# Design review: a minibinder against a Serratia acyl-CoA thioesterase

Target, an acyl-CoA thioesterase from Serratia: MYTKQYDVINEHLDFQGVVDGLYFPFYMEWCRHSYLKEVVGIDIELEFRKGFIYTMTNMSISYKKSLYANDRLTVSCDLSRKEGKFKFIFHERIFVMDKICAEAYVTAVCLKEGRPIIPDPINKLLEVRCQSR

Starting binder, 88 residues: SQYDRARAVVRRLAAEHGDGPLVVDVLLRPADPSRPGPGQFTSGRTALRANFPSAREALRLVSSVERVAPKRGLRAELAVRPARPSER

Folding the sequences together gives this model.
Amino acid sequence: MYTKQYDVINEHLDFQGVVDGLYFPFYMEWCRHSYLKEVVGIDIELEFRKGFIYTMTNMSISYKKSLYANDRLTVSCDLSRKEGKFKFIFHERIFVMDKICAEAYVTAVCLKEGRPIIPDPINKLLEVRCQSR
Amino acid sequence: SQYDRARAVVRRLAAEHGDGPLVVDVLLRPADPSRPGPGQFTSGRTALRANFPSAREALRLVSSVERVAPKRGLRAELAVRPARPSER
Repeated sequence: MYTKQYDVINEHLDFQGVVDGLYFPFYMEWCRHSYLKEVVGIDIELEFRKGFIYTMTNMSISYKKSLYANDRLTVSCDLSRKEGKFKFIFHERIFVMDKICAEAYVTAVCLKEGRPIIPDPINKLLEVRCQSR
Repeated sequence: SQYDRARAVVRRLAAEHGDGPLVVDVLLRPADPSRPGPGQFTSGRTALRANFPSAREALRLVSSVERVAPKRGLRAELAVRPARPSER
């Protein structure tokens, strides 16, 4: 399981010391971008300069427990499956002290000249994961 | 405001159906379409479907979007409904 740890950023807290729920997707995004670079071999900023645009079209997120000031977050990210010809789905979770706080399925696409494609590293990784299961 | 209306829907659903799971659908896009948004919200529209075990947590998300979306250069549209069985 690929994971990254983050400390709660004070600027993300509301007046009660609870992390604003709209920031959960950003913590997940940080982990997802790190996963793409370290596991999949995709640096999306470099890919953008080459004309490949990685974008999130949908996120389904379940909020299970609040995040608080001083929490140490463990965020996980896996490439879960392909959907149709061009969509790829990430599965992400946020934990604090091994307790699940949030879970999400993130739908992404890669666009080249406005047309959806499936990047070879994504497709190859999904083939390996299907064989290993 | 749309946020006041969304919170009213959350409270109504909790009063009518008990404090069961709720979905808040949030459609996010750059507030200025000629400029990129933050992170993977840089272009186009992103549908965020947020599931909550209770009305209290759903109210917090609505208020979070109200506070945070403009700070991040995002425009939001919200709809609130009961969770479907498949979403629990």

The binder's second strand pairs with the target strand running from M56 to Y63. Its second helix lies against target D20 to Y23, and a binder loop reaches toward target F26, E29 and R32. All structures and binding outcomes here are computed, and none has been measured.

Each design makes one swap in the template, the best binder so far. Swap positions always refer to the binder.

## The helix and the paired strand

Against the starting design, L to F at position 61 greatly raises predicted affinity. Both side chains reach from the helix to target G21 and Y63, so the aromatic ring probably fills the same space better. F61 enters the template.

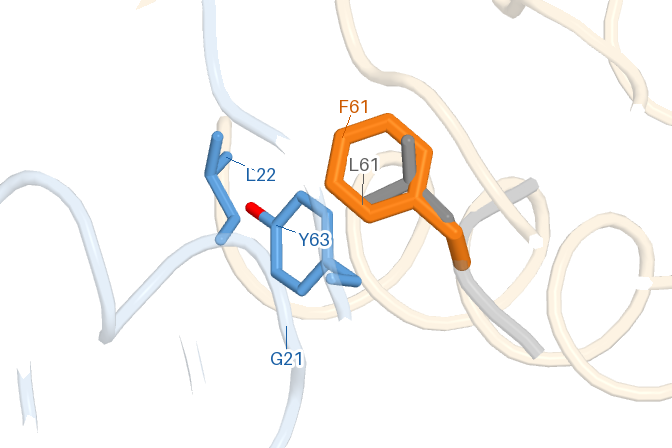
L to F at position 61, with the old side chain gray, the new one orange, and target G21, L22 and Y63 blue. Each close-up shows one of several predicted models, with close polar atoms joined by dashes; the text follows the consensus of the predictions, so the two can differ.

The predicted outcome for A to T at position 47 is a wash. This strand residue pairs with target T57 and M59 through backbone hydrogen bonds, which threonine preserves. The template keeps alanine.

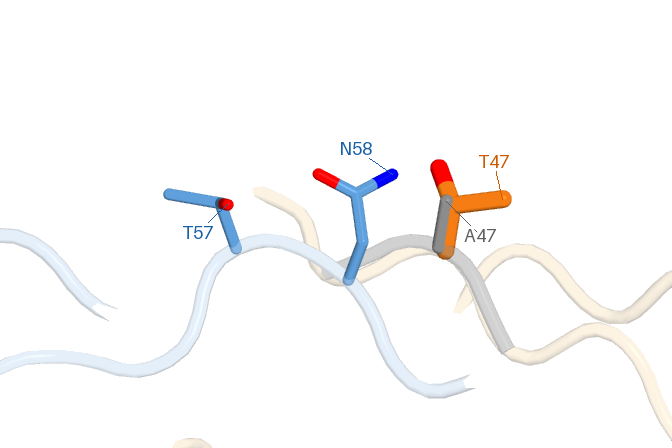
A to T at position 47, beside target T57 and N58.

With F to K at position 61, modelled engagement likely fades sharply. The ring rests on target G21 and Y63, whereas the lysine design has no reliable placement. Burying a charge there is a plausible cause, and F61 stays.

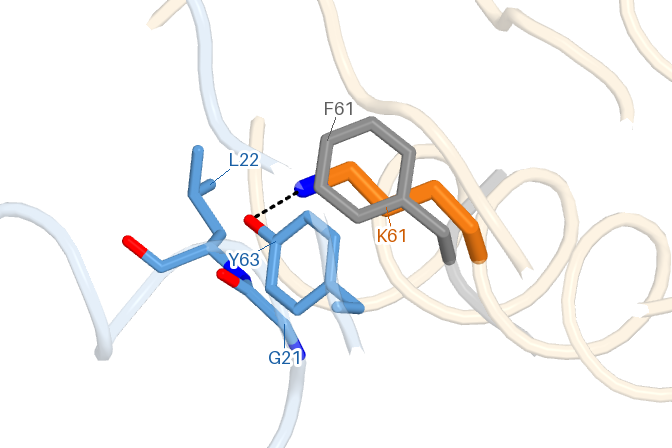
F to K at position 61, with target G21, L22 and Y63.

## The loop

Modelling F to A at position 41 suggests unchanged binding. The ring's contacts with target F26 and M56 give way to an alanine contact with target F48, while binder F61 picks up target L22. The ring appears dispensable, though the template retains it.

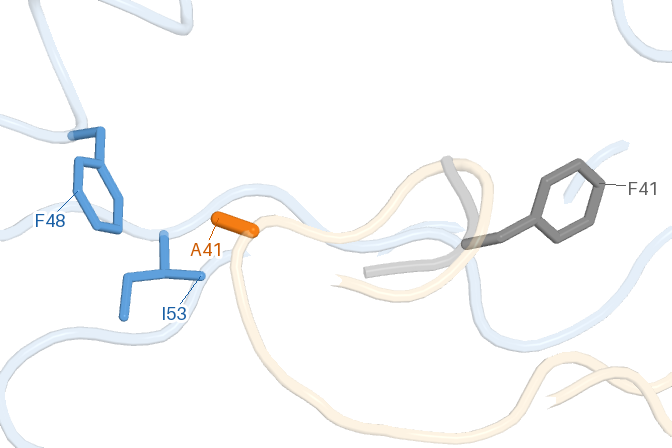
F to A at position 41, with the old binder overlaid on the new pose near target F48 and I53.

P to H at position 38 is predicted to bind about as tightly as the template. Neither residue holds a steady target contact in this comparison, which may explain the indifference. Proline stays.

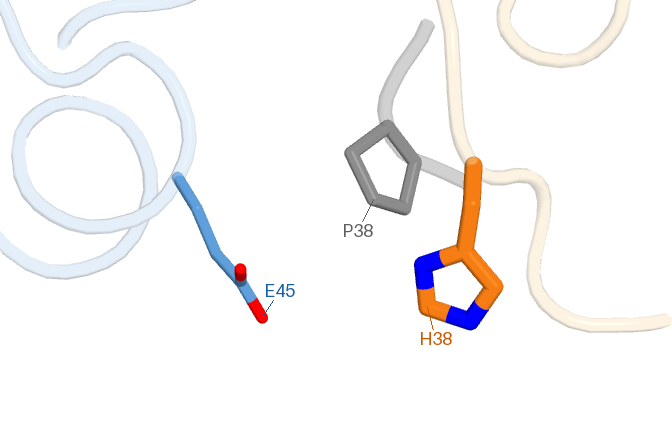
P to H at position 38, near target E45.

## The helix face

Think of F to M at position 61 as neutral for predicted binding. Methionine keeps target G21 and trades Y63 for L22, suggesting that a suitably shaped hydrophobic side chain can serve without a ring. The template keeps F61.

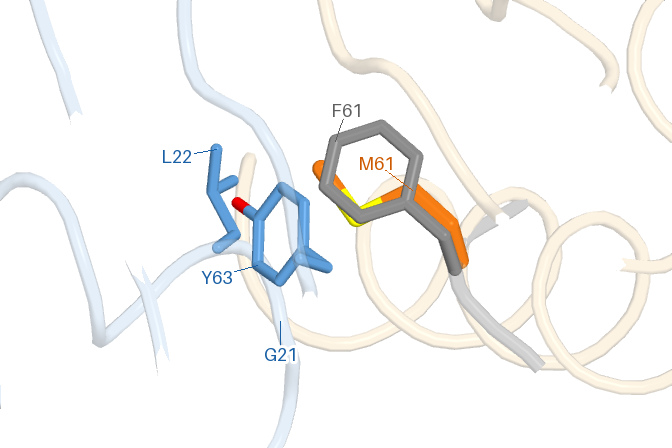
F to M at position 61, with target G21, L22 and Y63.

Relative to the template, S to F at position 64 greatly lowers predicted affinity. Serine's hydroxyl hydrogen-bonds to the backbone of target G21 and L22. Phenylalanine touches target D20 and G21 but cannot make those bonds, a likely reason for the drop. The binder loop also loses contacts, Q40 with target M56 and F41 with target F26.

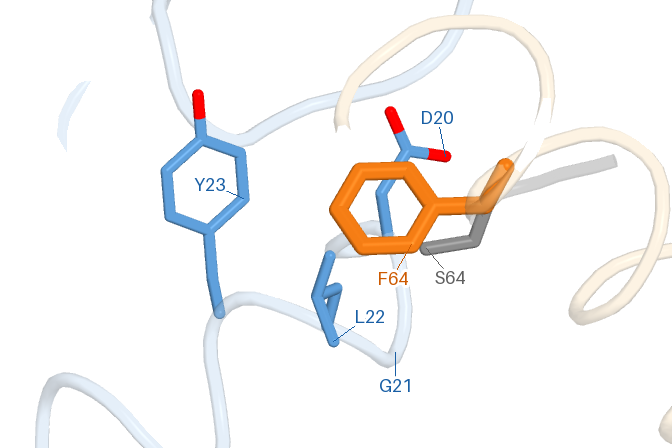
S to F at position 64, against target D20 through Y23.

For V to Y at position 68, the computed outcome is a loss. Valine nestles against target D20, L22 and Y23, while tyrosine leaves the latter pair for D14 and the F15 backbone. Binder S64 loses its bond to target L22, and the salt bridge to target D20 passes from binder R67 to R72. The new contacts apparently do not repay the disruption.

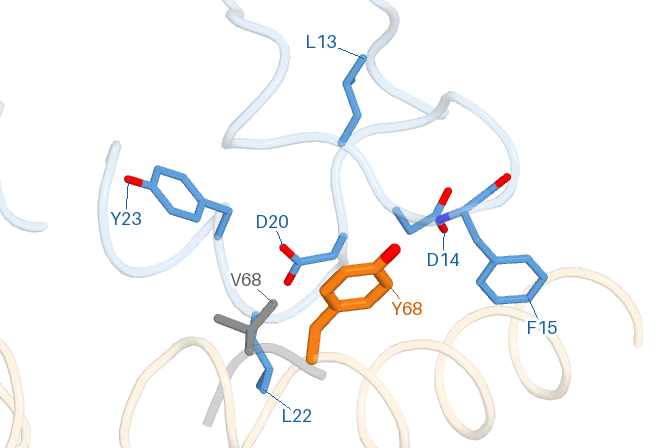
V to Y at position 68, with target D14, F15, D20, L22 and Y23.

With A to M at position 69, modelled engagement likely holds steady. Alanine only grazes target L22, and methionine settles against it. The binder loop gains contacts while binder L48 loses target I61, and the swap is not kept.

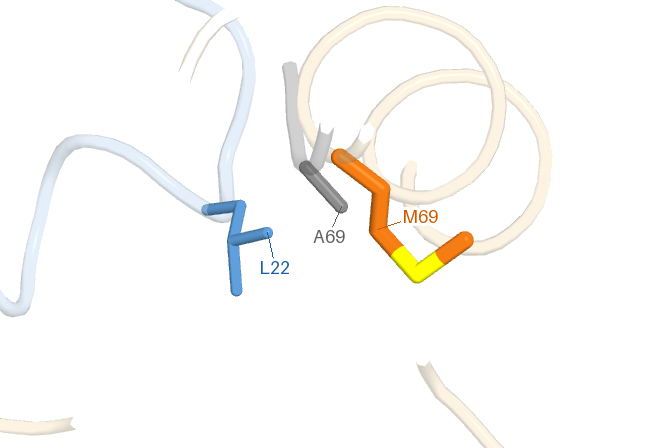
A to M at position 69, beside target L22.

## The paired strand

Modelling A to H at position 47 suggests better binding. Backbone pairing with target T57 and M59 is unchanged, and binder R49 gains a hydrogen bond to target S60. Histidine adds no contact of its own, so the cause is unclear. H47 joins F61 in the template.

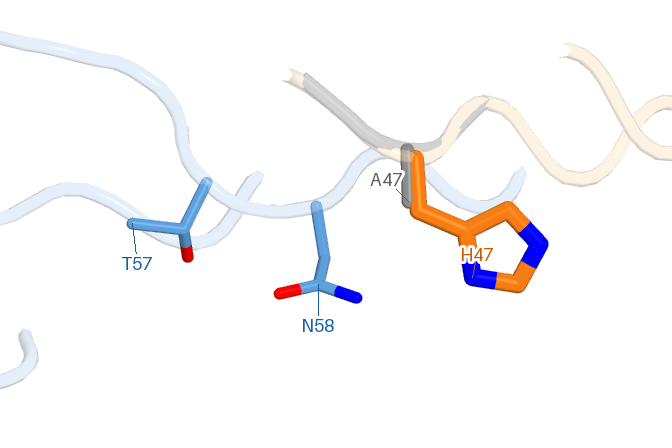
A to H at position 47, beside target T57 and N58.

A to W at position 50 is predicted to bind far less tightly than this new template. Alanine touches only target Y63, while tryptophan also spreads over G21, F24, P25 and I61. It seems to crowd out its neighbours: binder F61 loses target Y63, L48 loses target I61, and R49 loses its bond to target S60.

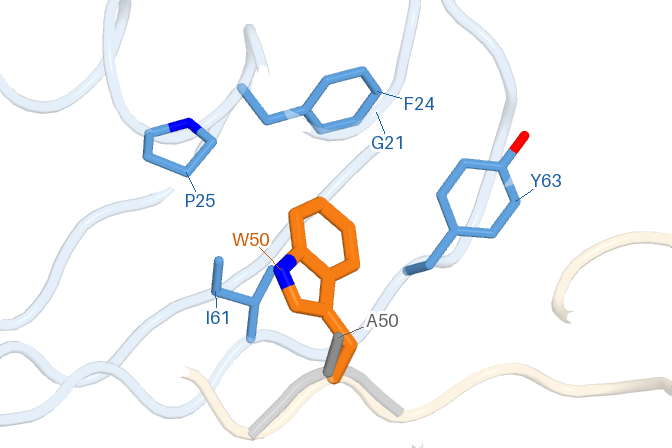
A to W at position 50, among target G21, F24, P25, I61 and Y63.

## The loop and the helix

Think of Q to F at position 40 as a neutral swap in the prediction. Glutamine hydrogen-bonds with target P25, E29 and R32. Phenylalanine instead lies against a patch including target H33, L36, Y54 and M56, and binder S43 gains a bond to the target's Y54 backbone. Packing may offset the lost polar contacts. Q40 stays.

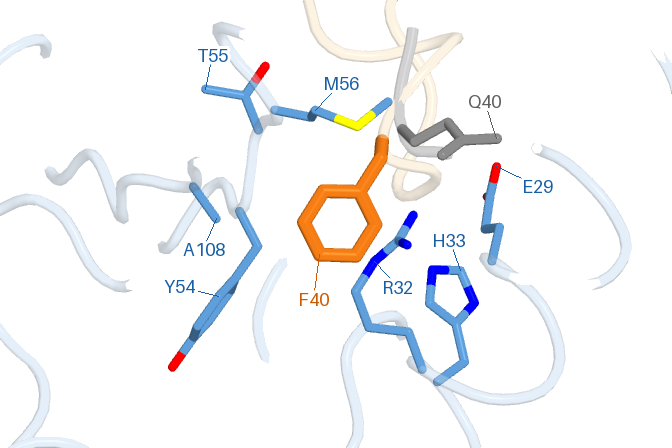
Q to F at position 40, with target E29, R32, H33, Y54 and M56.

Compared with the template, V to W at position 68 sharply lowers predicted affinity. Tryptophan keeps target L22 and reaches F26 but gives up D20 and Y23. A new bond from binder R60 to target Q16 does not rescue it. As with tyrosine, the ring seems too large for valine's niche.

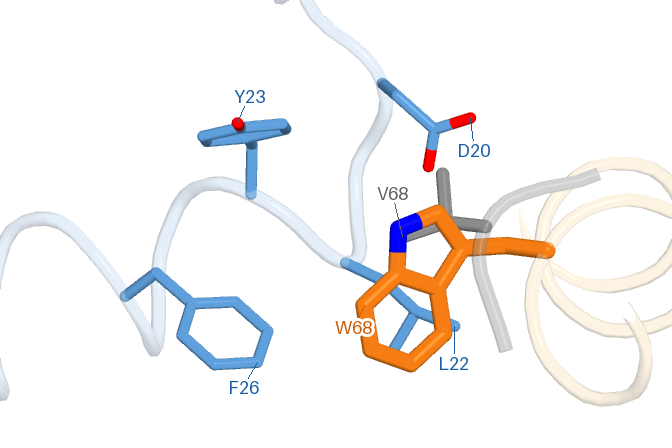
V to W at position 68, with target D20, L22, Y23 and F26.

The computed result of P to L at position 36 is a wash. Either loop residue merely brushes target F48. Binder S43 gains a bond to the backbone of target Y54 without evident benefit, so proline remains.

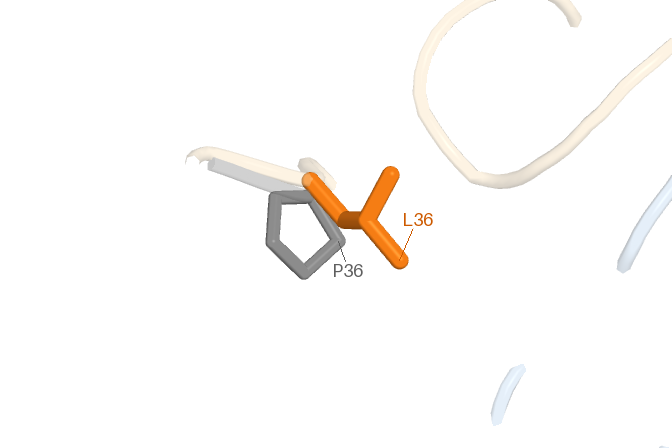
P to L at position 36, with no target residue close enough to draw.

With S to Q at position 64, predicted engagement likely fades. Glutamine still bonds to the backbone of target G21 but not to that of L22, and binder V65 also loses target L22. Keeping part of serine's bonding may explain why it costs less than phenylalanine.

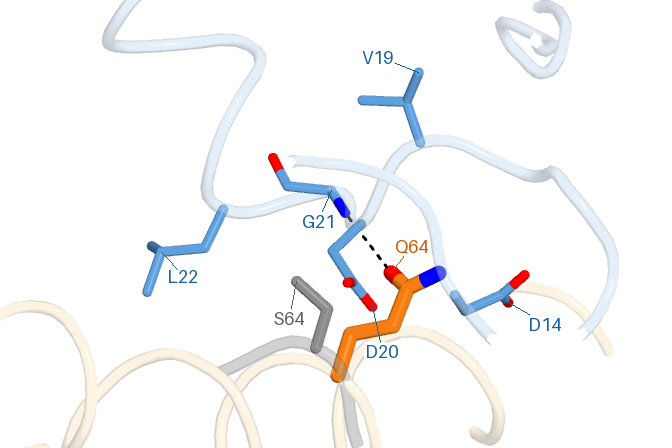
S to Q at position 64, near target D20, G21 and L22.

Modelling R to V at position 72 suggests no change in binding. Both residues lean on target F26, and binder S64 adds a bond to target D20. The charge appears unnecessary, though R72 stays.

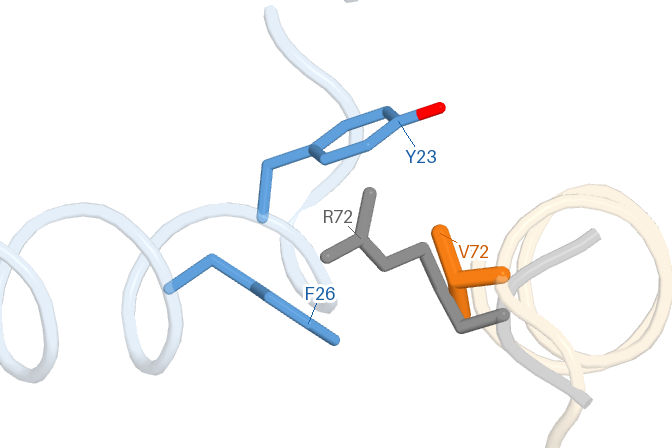
R to V at position 72, beside target Y23 and F26.

## Side chains along the strand and helix

L to M at position 48 may well match the template in predicted affinity. Methionine keeps leucine's contacts with target M59 and I61 and extends to P25 and Y63. Leucine apparently provides enough hydrophobic cover, and it is retained.

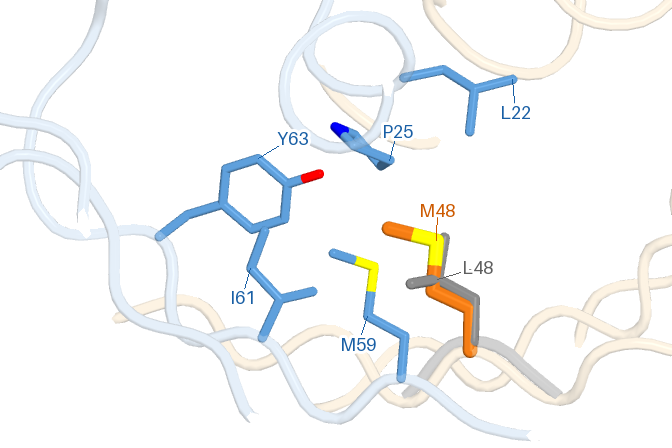
L to M at position 48, among target P25, M59, I61 and Y63.

Think of R to H at position 49 as neutral for computed binding. The side-chain hydrogen bond moves from target S60 to N58, while backbone pairing with M59 and I61 persists. R49 stays, but its bond to target S60 looks replaceable, a reason for caution in crediting that bond for the gain from H47.

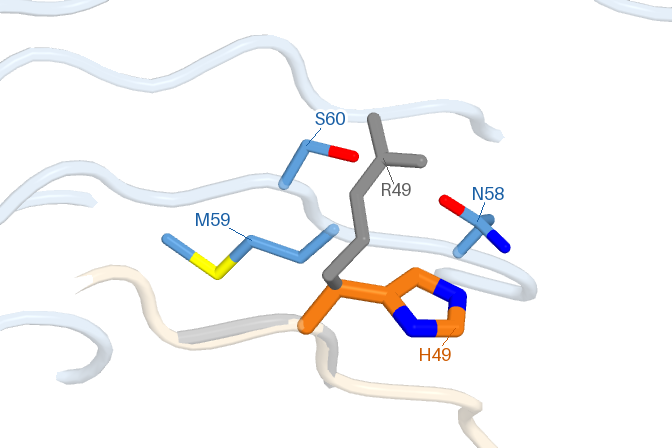
R to H at position 49, beside target N58, M59 and S60.

R to W at position 72 leaves predicted affinity at the template's level. Tryptophan keeps target F26 and adds Y23. Together with the valine design, this suggests a tolerant position, and the template is unchanged.

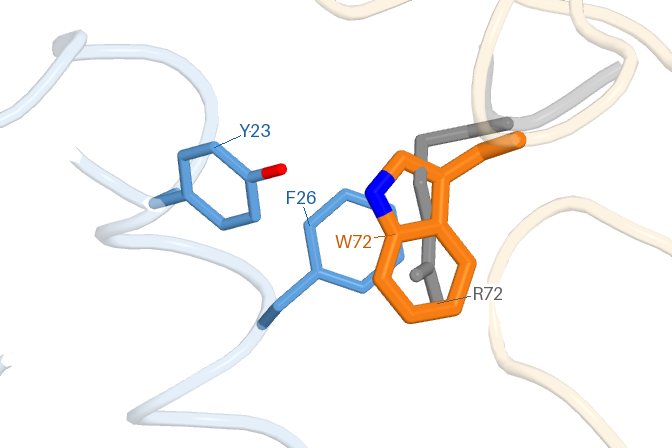
R to W at position 72, beside target Y23 and F26.

## The whole interface

The best design carries L to F at position 61 and A to H at position 47. It is predicted to bind far better than the start, with a confidently modelled interface.

Final binder: SQYDRARAVVRRLAAEHGDGPLVVDVLLRPADPSRPGPGQFTSGRTHLRANFPSAREALRFVSSVERVAPKRGLRAELAVRPARPSER

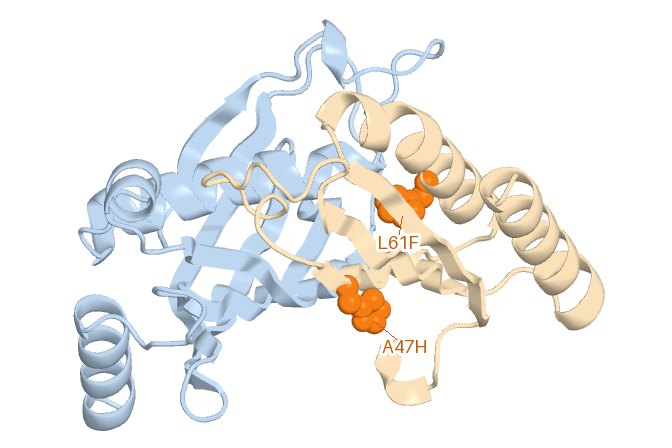
The final complex, with the target pale blue, the binder pale orange, and binder F61 and H47 as orange spheres.

The predictions favor a binder that pairs its strand with target T57 to Y63 and fits its helix closely against target D20 to Y23. On the binder helix, position 61 wants a large hydrophobic side chain, with phenylalanine and methionine ahead of leucine. Position 64 favors serine, small and able to bond to the backbone of target G21 and L22. Position 68 favors compact, hydrophobic valine.

On the binder strand, positions 47, 49 and 51 supply the backbone pairing. Histidine is preferred at 47, leucine or methionine serves at 48, and alanine suits 50. Binder positions 36, 38, 40, 41, 69 and 72 tolerate the swaps tried without gaining from them.

The predictions argue against lysine at binder position 61, larger replacements for serine at 64, and bulky aromatics at 50 or 68. At these close-fitting positions, they favor preserving the existing hydrogen bonds and packing over reaching more of the target.